# A nanobody against the helix and strand of an Lrp/AsnC regulator

A threonine near the end of a helix sits at the center of this site, offering both a small surface to lean on and a backbone to hydrogen-bond with. Nonpolar residues, several arginines and a β-strand surround it. The target is an Lrp/AsnC family transcriptional regulator from an unclassified Microbacterium, and the binder is a nanobody.

Target sequence: MRAPRADAAAARVIRDIRVRLDSAALGYPLQGIIKVRMRNHTPQNVRDLYDALAAIPHALQVFHVAGVDDFLVHVAVPSAEALRDTVLRHITVHPAVRSTETQLVFELRDGSGLLPVD

Starting nanobody: QVQLVESGGGLVQPGGSLRLSCAASGFTSSIDLMAWFRQAPGKEREGVSWLGSDGDTTTYVDSVKDRFTISRHNANNTVYLQMNMLKPEDTAIYYCAAAELDEFGNRYDEFDYWGQGTQVTVSS

Predicted structure:
């Protein structure tokens, strides 16, 4: 295991160090992407919804995107029922939400990344 | 045929209370999401409160939070909006709305069903 603190001046490229956990091993085998479209795009509504979506239990990450949809919410849940409850309780009833669509994730792979490997 | 009928509107003094009712009929399946909207003169219609099919999941816009309470009585398929500490800025036509959700709880567009509205006027 490396000691990344040995070069504190170079650490401005390193944002933080995190443990990556297997969501399926933690009891969250099902992943979904929830596409969210806003009713009104005021800066405050965008900020408030973004904060609310990021606080959802089981949310892995939230993307603020351009296009028809405004946000993509990536979740890991124990079951299809839990996925439905997450959408209903936290997203569909939110005042700023116009509509949602849920896509199941069949597989996730890491890309090549930004750093060259020789 | 699907109908939503609002009642309970009226004239009330500032600080007063009203309870709006929305009776739902003609549905062949359960209604998954109920909501109250309002439209003040010269303004666009805005959402006020939402109630999920579980009867426990509720949401409110900030301007009415802690003053308004949405609830449902399953026996008569009626949704209520208890409005306390009413202010002149609450003056509007109040509409009941309902939506059916898909198996994942998604709503693909705005609400499917709307009532005719009931007038609430808060004036001294």
């Amino acid at each position: 295991m490396r000691a990344p603190r040995a070069d504190a001046a170079a650490a401005r490229v390193i944002r933080d160090i995190r443990v990556r956990l297997d969501s399926a091993a933690l009891g969250y085998p099902l992943q979904g992407i929830i596409k969210v479209r806003m009713r009104n795009h005021t800066p405050q509504n965008v900020r408030d919804l973004y904060d609310a979506l990021a606080a959802i239990p089981h949310a892995l990450q939230v993307f603020h995107v351009a296009g028809v949809d405004d946000f993509l919410v990536h979740v890991a849940v124990p079951s299809a029922e839990a996925l439905r409850d997450t959408v209903l309780r936290h997203i569909t009833v939110h005042p700023a939400v116009r509509s949602t669509e849920t896509q199941l994730v069949f597989e996730l792979r890491d890309g090549s990344g930004l750093l060259p490997v020789d | 045929q699907v109908q939503l009928v609002e009642s309970g509107g009226g004239l009330v003094q500032p600080g007063g209370s009203l309870r709006l009712s929305c009776a739902a009929s003609g549905f062949t399946s359960s209604i998954d999401l109920m909501a109250w909207f309002r439209q003040a003169p010269g303004k666009e219609r805005e959402g006020v409160s939402w109630l999920g099919s579980d009867g426990d999941t509720t949401t409110y816009v900030d301007s009415v939070k802690d003053r308004f309470t949405i609830s449902r009585h399953n026996a008569n398929n009626t949704v209520y909006l208890q409005m306390n500490m009413l202010k002149p800025e609450d003056t509007a036509i109040y509409y009941c709305a309902a939506a059916e959700l898909d198996e994942f709880g998604n709503r693909y567009d705005e609400f499917d069903y709307w009532g005719q509205g009931t007038q609430v006027t808060v004036s001294s």

All structures and binding outcomes here are computed, and none has been measured. Numbering runs sequentially along each chain, without an antibody scheme. Each variant is built on the incumbent, the best design so far, and compared with it.

## CDR3 and CDR2 around the central threonine

Is the Gly105Lys variant worth pursuing for binding? No, it is predicted to bind far worse. The backbone of Gly105, in CDR3, hydrogen-bonds to that central threonine, the target's Thr92. With lysine, the complex has no reliable placement, which suggests that the loop lies too close to the target to fit a long side chain.

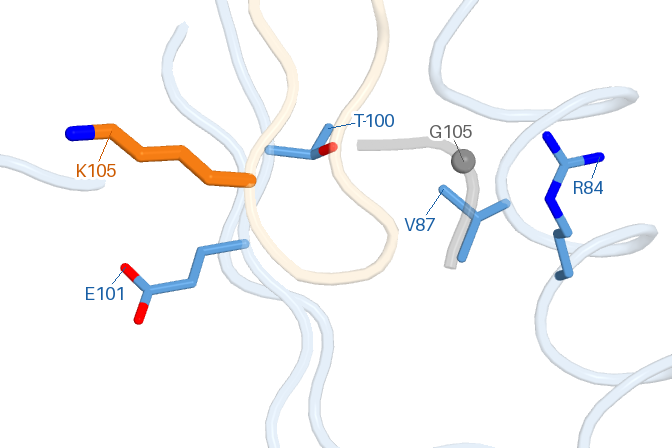
Gly105Lys overlaid on the incumbent's pose, with the old residue gray, the new one orange and target Arg84, Val87, Thr100 and Glu101 blue. These views use one predicted model apiece and draw its polar contacts as dashes; only those that persist from model to model count as bonds in the text.

Is binding better after Trp50Lys + Asp54Tyr, or not? The prediction is worse. In CDR2, Trp50 covers the target's Val93 and Pro95, while Asp54 forms a salt bridge with its Arg89. The variant puts a charge at the nonpolar contact and removes one from the ionic contact. Either could explain its uncertain docking.

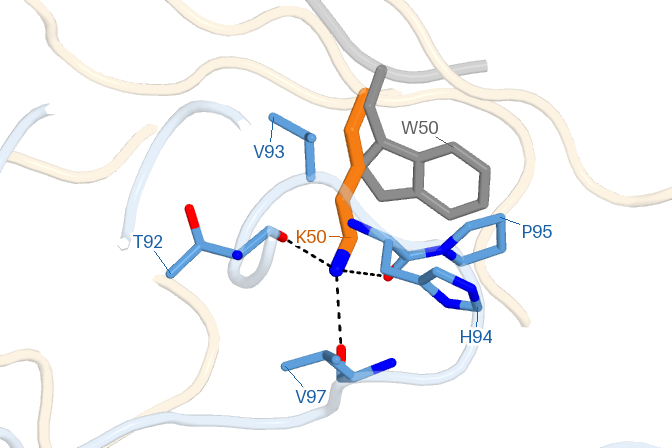
Trp50Lys with target Thr92, Val93 and Pro95.

Might Glu103Gln + Asn106Ser + Phe111Trp be expected to bind more poorly? No, binding should be similar. CDR3 positions 103 and 111 only graze the target, before and after. Asn106 hydrogen-bonds to the target's Thr100 and Thr102; serine gives up Thr100 but bonds to the Thr102 backbone. Elsewhere, new backbone bonds to target Arg84 may offset the loss of binder Asp109's salt bridge to Arg98.

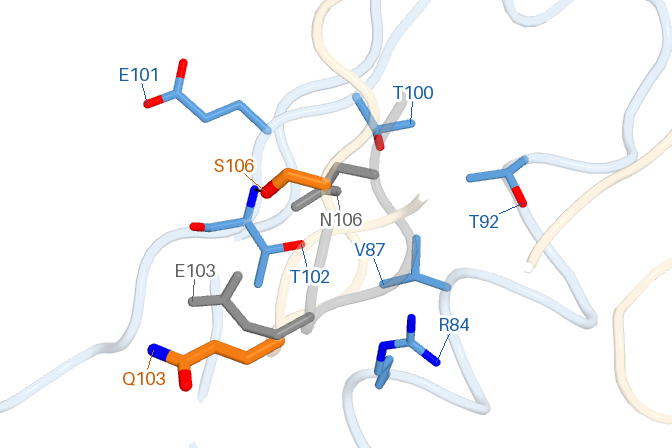
Asn106Ser and Glu103Gln with target Arg84, Thr100, Glu101 and Thr102.

Is Glu103Asp worth pursuing on its own? Not for predicted binding, which is about unchanged. The shorter acid trades a glancing contact with target Arg84 for a hydrogen bond made through its own backbone. This position seems tolerant of similar polar side chains.

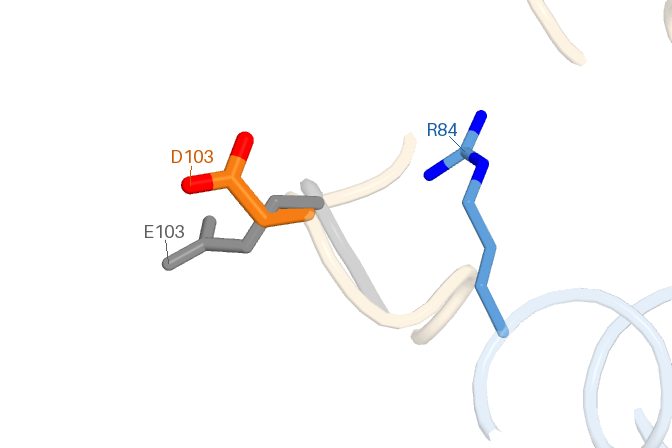
Glu103Asp with target Arg84.

Does Asp54Asn + Leu101Glu improve binding? No, modelled binding is worse, and the pose becomes doubtful. Asparagine lacks the charge that pairs with target Arg89, and glutamate replaces a CDR3 leucine resting on Thr92 with a group that prefers water. Their effects cannot be separated.

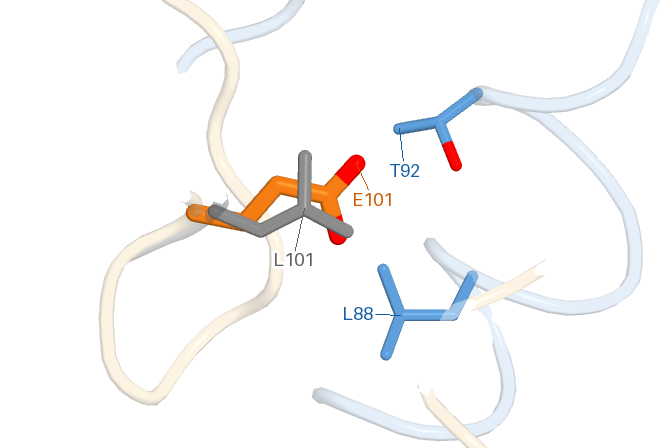
Leu101Glu with target Leu88 and Thr92.

Might Leu33Glu + Arg107Asp bind more poorly? Yes, far poorer binding is expected, with no dependable pose. Leu33, in CDR1, skims the target's Thr92 and Val93, an unwelcoming place for a charge. Arg107, in CDR3, hydrogen-bonds to the target backbone at Thr92, Val97 and Arg98. Aspartate might ease the repulsion from nearby target Arg39, but its short side chain cannot donate those bonds.

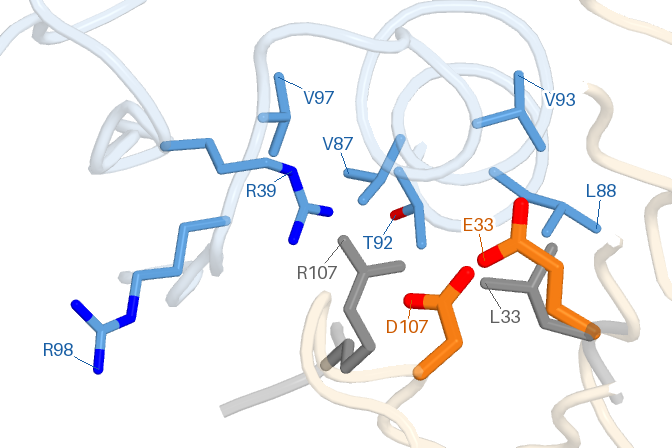
Arg107Asp and Leu33Glu overlaid on the incumbent's pose, with target Arg39, Thr92, Val93, Val97 and Arg98.

Is Thr59Ile + Asp109Tyr worth pursuing? No, it is computed to bind worse. Thr59, in CDR2, touches the target's Val93 and Pro95 and hydrogen-bonds to the Val93 backbone, using a hydroxyl that isoleucine lacks. Tyrosine replaces the CDR3 acid that pairs with target Arg98 with a bulky ring. The variant's placement is too uncertain to show which matters more.

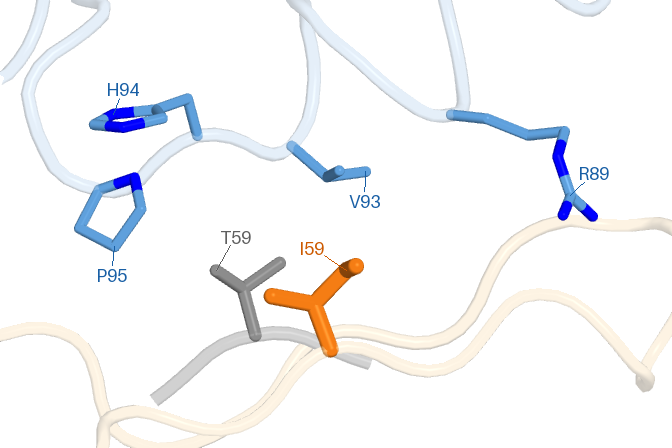
Thr59Ile with target Val93, His94 and Pro95.

## The helix face and the strand edge

Is binding better after Leu33Phe + Gly52Ala + Tyr108Arg? Yes, it is predicted to be better, and this variant becomes the incumbent. Phe33 settles against the target's Thr92 and Val93, which leucine only brushed, and Ala52 in CDR2 reaches target Leu88. In CDR3, Arg108 gives up tyrosine's contact with target Glu101, and the nanobody's Trp50 and Thr59 also lose some packing. Fuller coverage of the helix is a plausible reason for the gain, though no substitution is isolated.

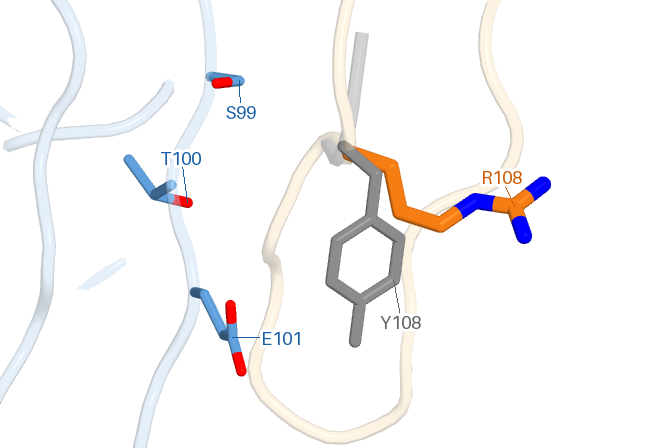
Tyr108Arg with target Ser99, Thr100 and Glu101.

Might Arg107Lys be expected to weaken binding? No, it should be about the same, so the incumbent stays. Lysine loses the contacts with target Thr92 and Val97 but keeps the hydrogen bond to Arg98's backbone and the main-chain pairing with Thr100. Those remaining bonds appear sufficient.

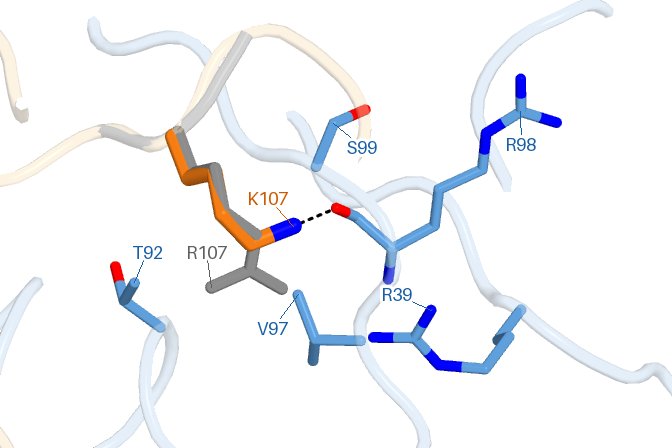
Arg107Lys with target Arg39, Thr92, Val97 and Arg98.

Is the Asn106Lys variant worth pursuing? No, predicted binding is far worse, and no convincing complex emerges. Asn106 nestles against the target strand, hydrogen-bonding to Thr100 and Thr102. Since serine was tolerated in an earlier combination, the likely trouble is lysine's length or charge.

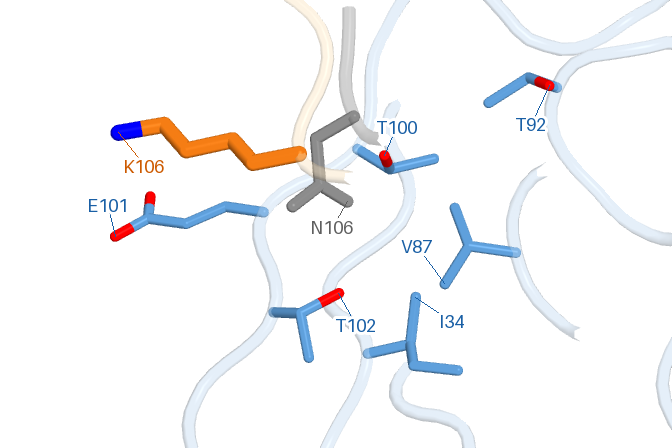
Asn106Lys with target Ile34, Thr100, Glu101 and Thr102.

Is binding better after Phe33Ser + Arg108Ser, or not? It is worse in the model. Ser33 loses the ring's hold on target Thr92 and Val93, and the nanobody's Ala52 and Thr57 lose helix contacts too. Position 108 only grazes the strand with either residue, so the missing ring is the likelier cause.

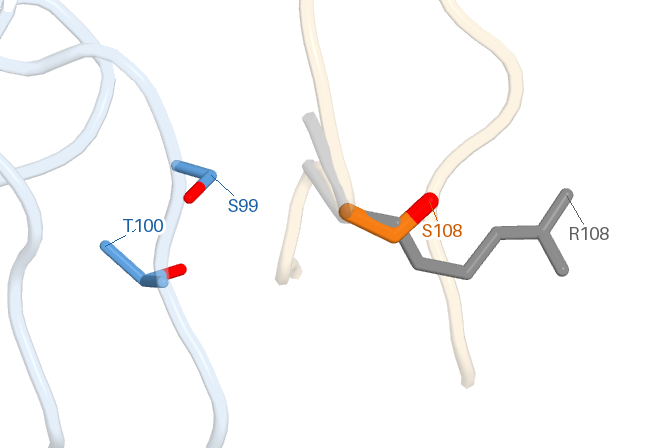
Arg108Ser with target Ser99 and Thr100.

Might Glu103Asp + Asn106Tyr bind more poorly? Yes, much poorer binding is expected, and the pose is unresolved. Glu103Asp alone was neutral in the starting design, which points to the tyrosine. Its ring probably cannot fit where asparagine meets target Thr100 and Thr102.

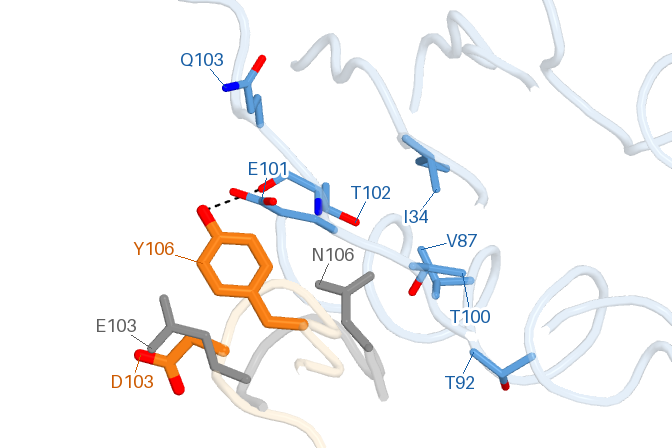
Asn106Tyr and Glu103Asp with target Ile34, Thr100, Glu101 and Thr102.

Is Asp102Val + Asp109Trp + Glu110Tyr worth pursuing? No, it is predicted to bind far worse, without settling into a credible pose. In the incumbent's CDR3, Asp102 lies near target Arg84, Asp109 pairs with Arg98, and Glu110 brushes that same arginine. Replacing all these acids with less polar, bulkier residues may spoil the charge match, crowd the loop, or both.

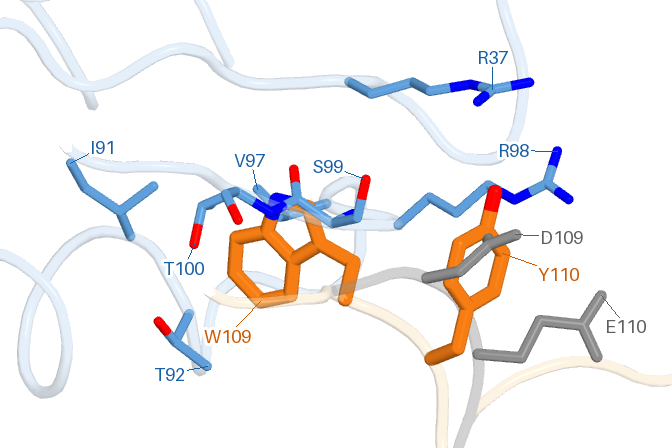
Asp109Trp and Glu110Tyr overlaid on the incumbent's pose, with target Val97, Arg98 and Ser99.

Does Phe33Tyr make binding better? No, the prediction is worse. Tyrosine keeps the packing against target Thr92 and Val93 and even adds a hydrogen bond to the Thr92 backbone, so the contacts do not explain the result. Pulling a hydroxyl out of water may cost more than the bond repays.

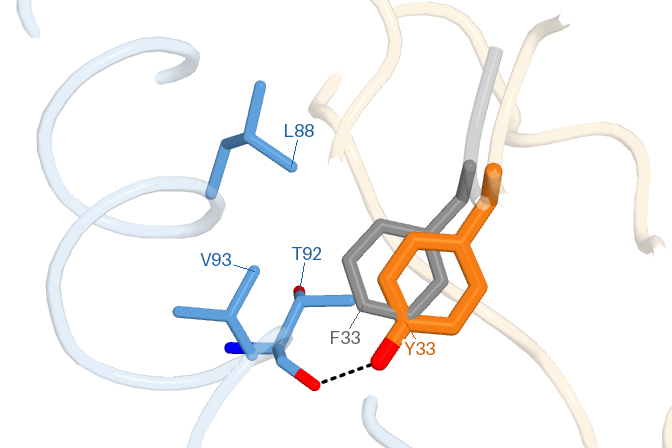
Phe33Tyr with target Leu88, Thr92 and Val93.

## CDR2 and the CDR3 flank among the arginines

Might Thr57Ile + Arg107Lys be expected to bind more poorly? No, it should bind better, and it becomes the incumbent. In CDR2, Ile57 gives up threonine's hydrogen bond to target Arg89 but extends its nonpolar contact from Arg89 and Val93 to Leu88. The nanobody's Leu101 also reaches Leu88, while its Asp54 loses the Arg89 salt bridge and its Thr59 the Val93 hydrogen bond. Lys107 behaves as it did alone, when it was neutral, so isoleucine probably supplies the gain.

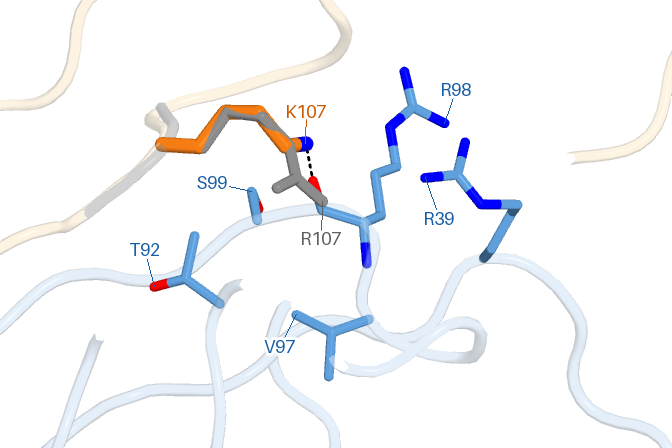
Arg107Lys with target Arg39, Thr92, Val97 and Arg98.

Is Asp109Gly worth pursuing? Yes, computed binding improves, and the substitution is carried forward. Glycine drops the salt bridge with target Arg98 and hardly meets the strand, while the nanobody's Thr59 regains its hydrogen bond to Val93 and leaves Pro95. The local contacts do not explain the gain. A more flexible CDR3 may sit more comfortably, with neighboring Glu110 pairing with Arg98.

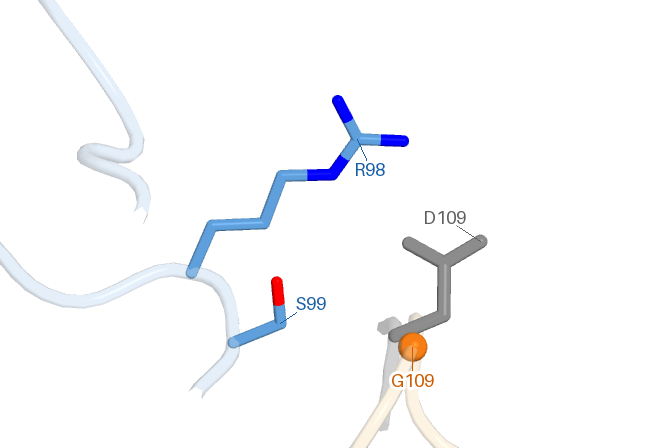
Asp109Gly with target Arg98 and Ser99.

Is binding better after Ser53Tyr + Glu110Asp, or not? Better, according to the prediction, and both substitutions are kept. Asp110 holds the salt bridge to target Arg98 with a shorter side chain. In CDR2, Ser53 only skimmed target Leu88 and Tyr53 makes no lasting contact, but adjacent Asp54 now touches Leu88 and pairs with Arg84. The benefit may be indirect, and neither substitution can claim it alone.

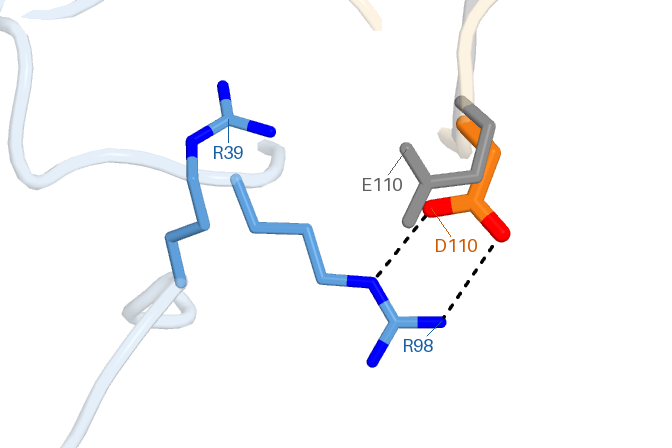
Glu110Asp with target Arg39 and Arg98.

## The interface as a whole

That variant is the best overall, with a confidently modelled interface and far better predicted binding than the start. It carries Leu33Phe + Gly52Ala + Ser53Tyr + Thr57Ile + Arg107Lys + Tyr108Arg + Asp109Gly + Glu110Asp.

Final nanobody: QVQLVESGGGLVQPGGSLRLSCAASGFTSSIDFMAWFRQAPGKEREGVSWLAYDGDITTYVDSVKDRFTISRHNANNTVYLQMNMLKPEDTAIYYCAAAELDEFGNKRGDFDYWGQGTQVTVSS

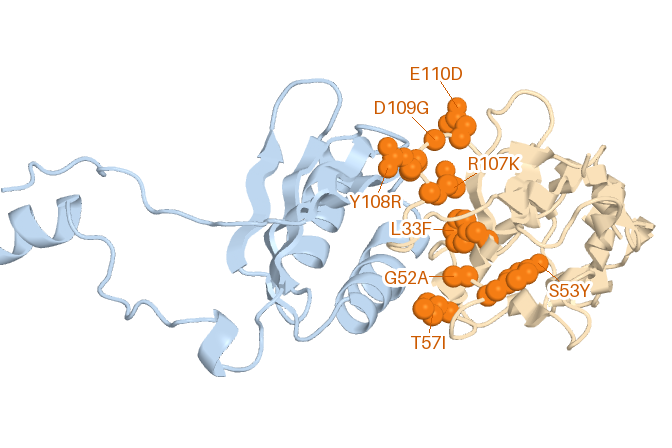
The final complex, with the target pale blue, the nanobody pale orange and side chains that differ from the start as orange spheres.

The predictions favor nonpolar cover for the target's Leu88, Thr92, Val93 and Pro95, supplied by the nanobody's Phe33, Ile57 and Trp50, with Thr59 adding a hydrogen bond. The nanobody's Phe104, never varied, rests against target Leu83, Thr102 and Leu104.

Along CDR3, they favor glycine at 105, a small polar residue at 106, and lysine or arginine at 107 to bond with the target backbone. Around the rim, the final model pairs the nanobody's Asp54 with target Arg84, Asp110 with Arg98, and Arg108 with Glu101. Position 109 does better as glycine than as a salt-bridging aspartate.

The predictions argue against lysine at 105, long or bulky side chains at 106, and tyrosine at 33. Less certainly, because these changes came in combination, they also disfavor serine at 33, charges facing the nonpolar patch, an acid at 107, and large rings at 109 and 110.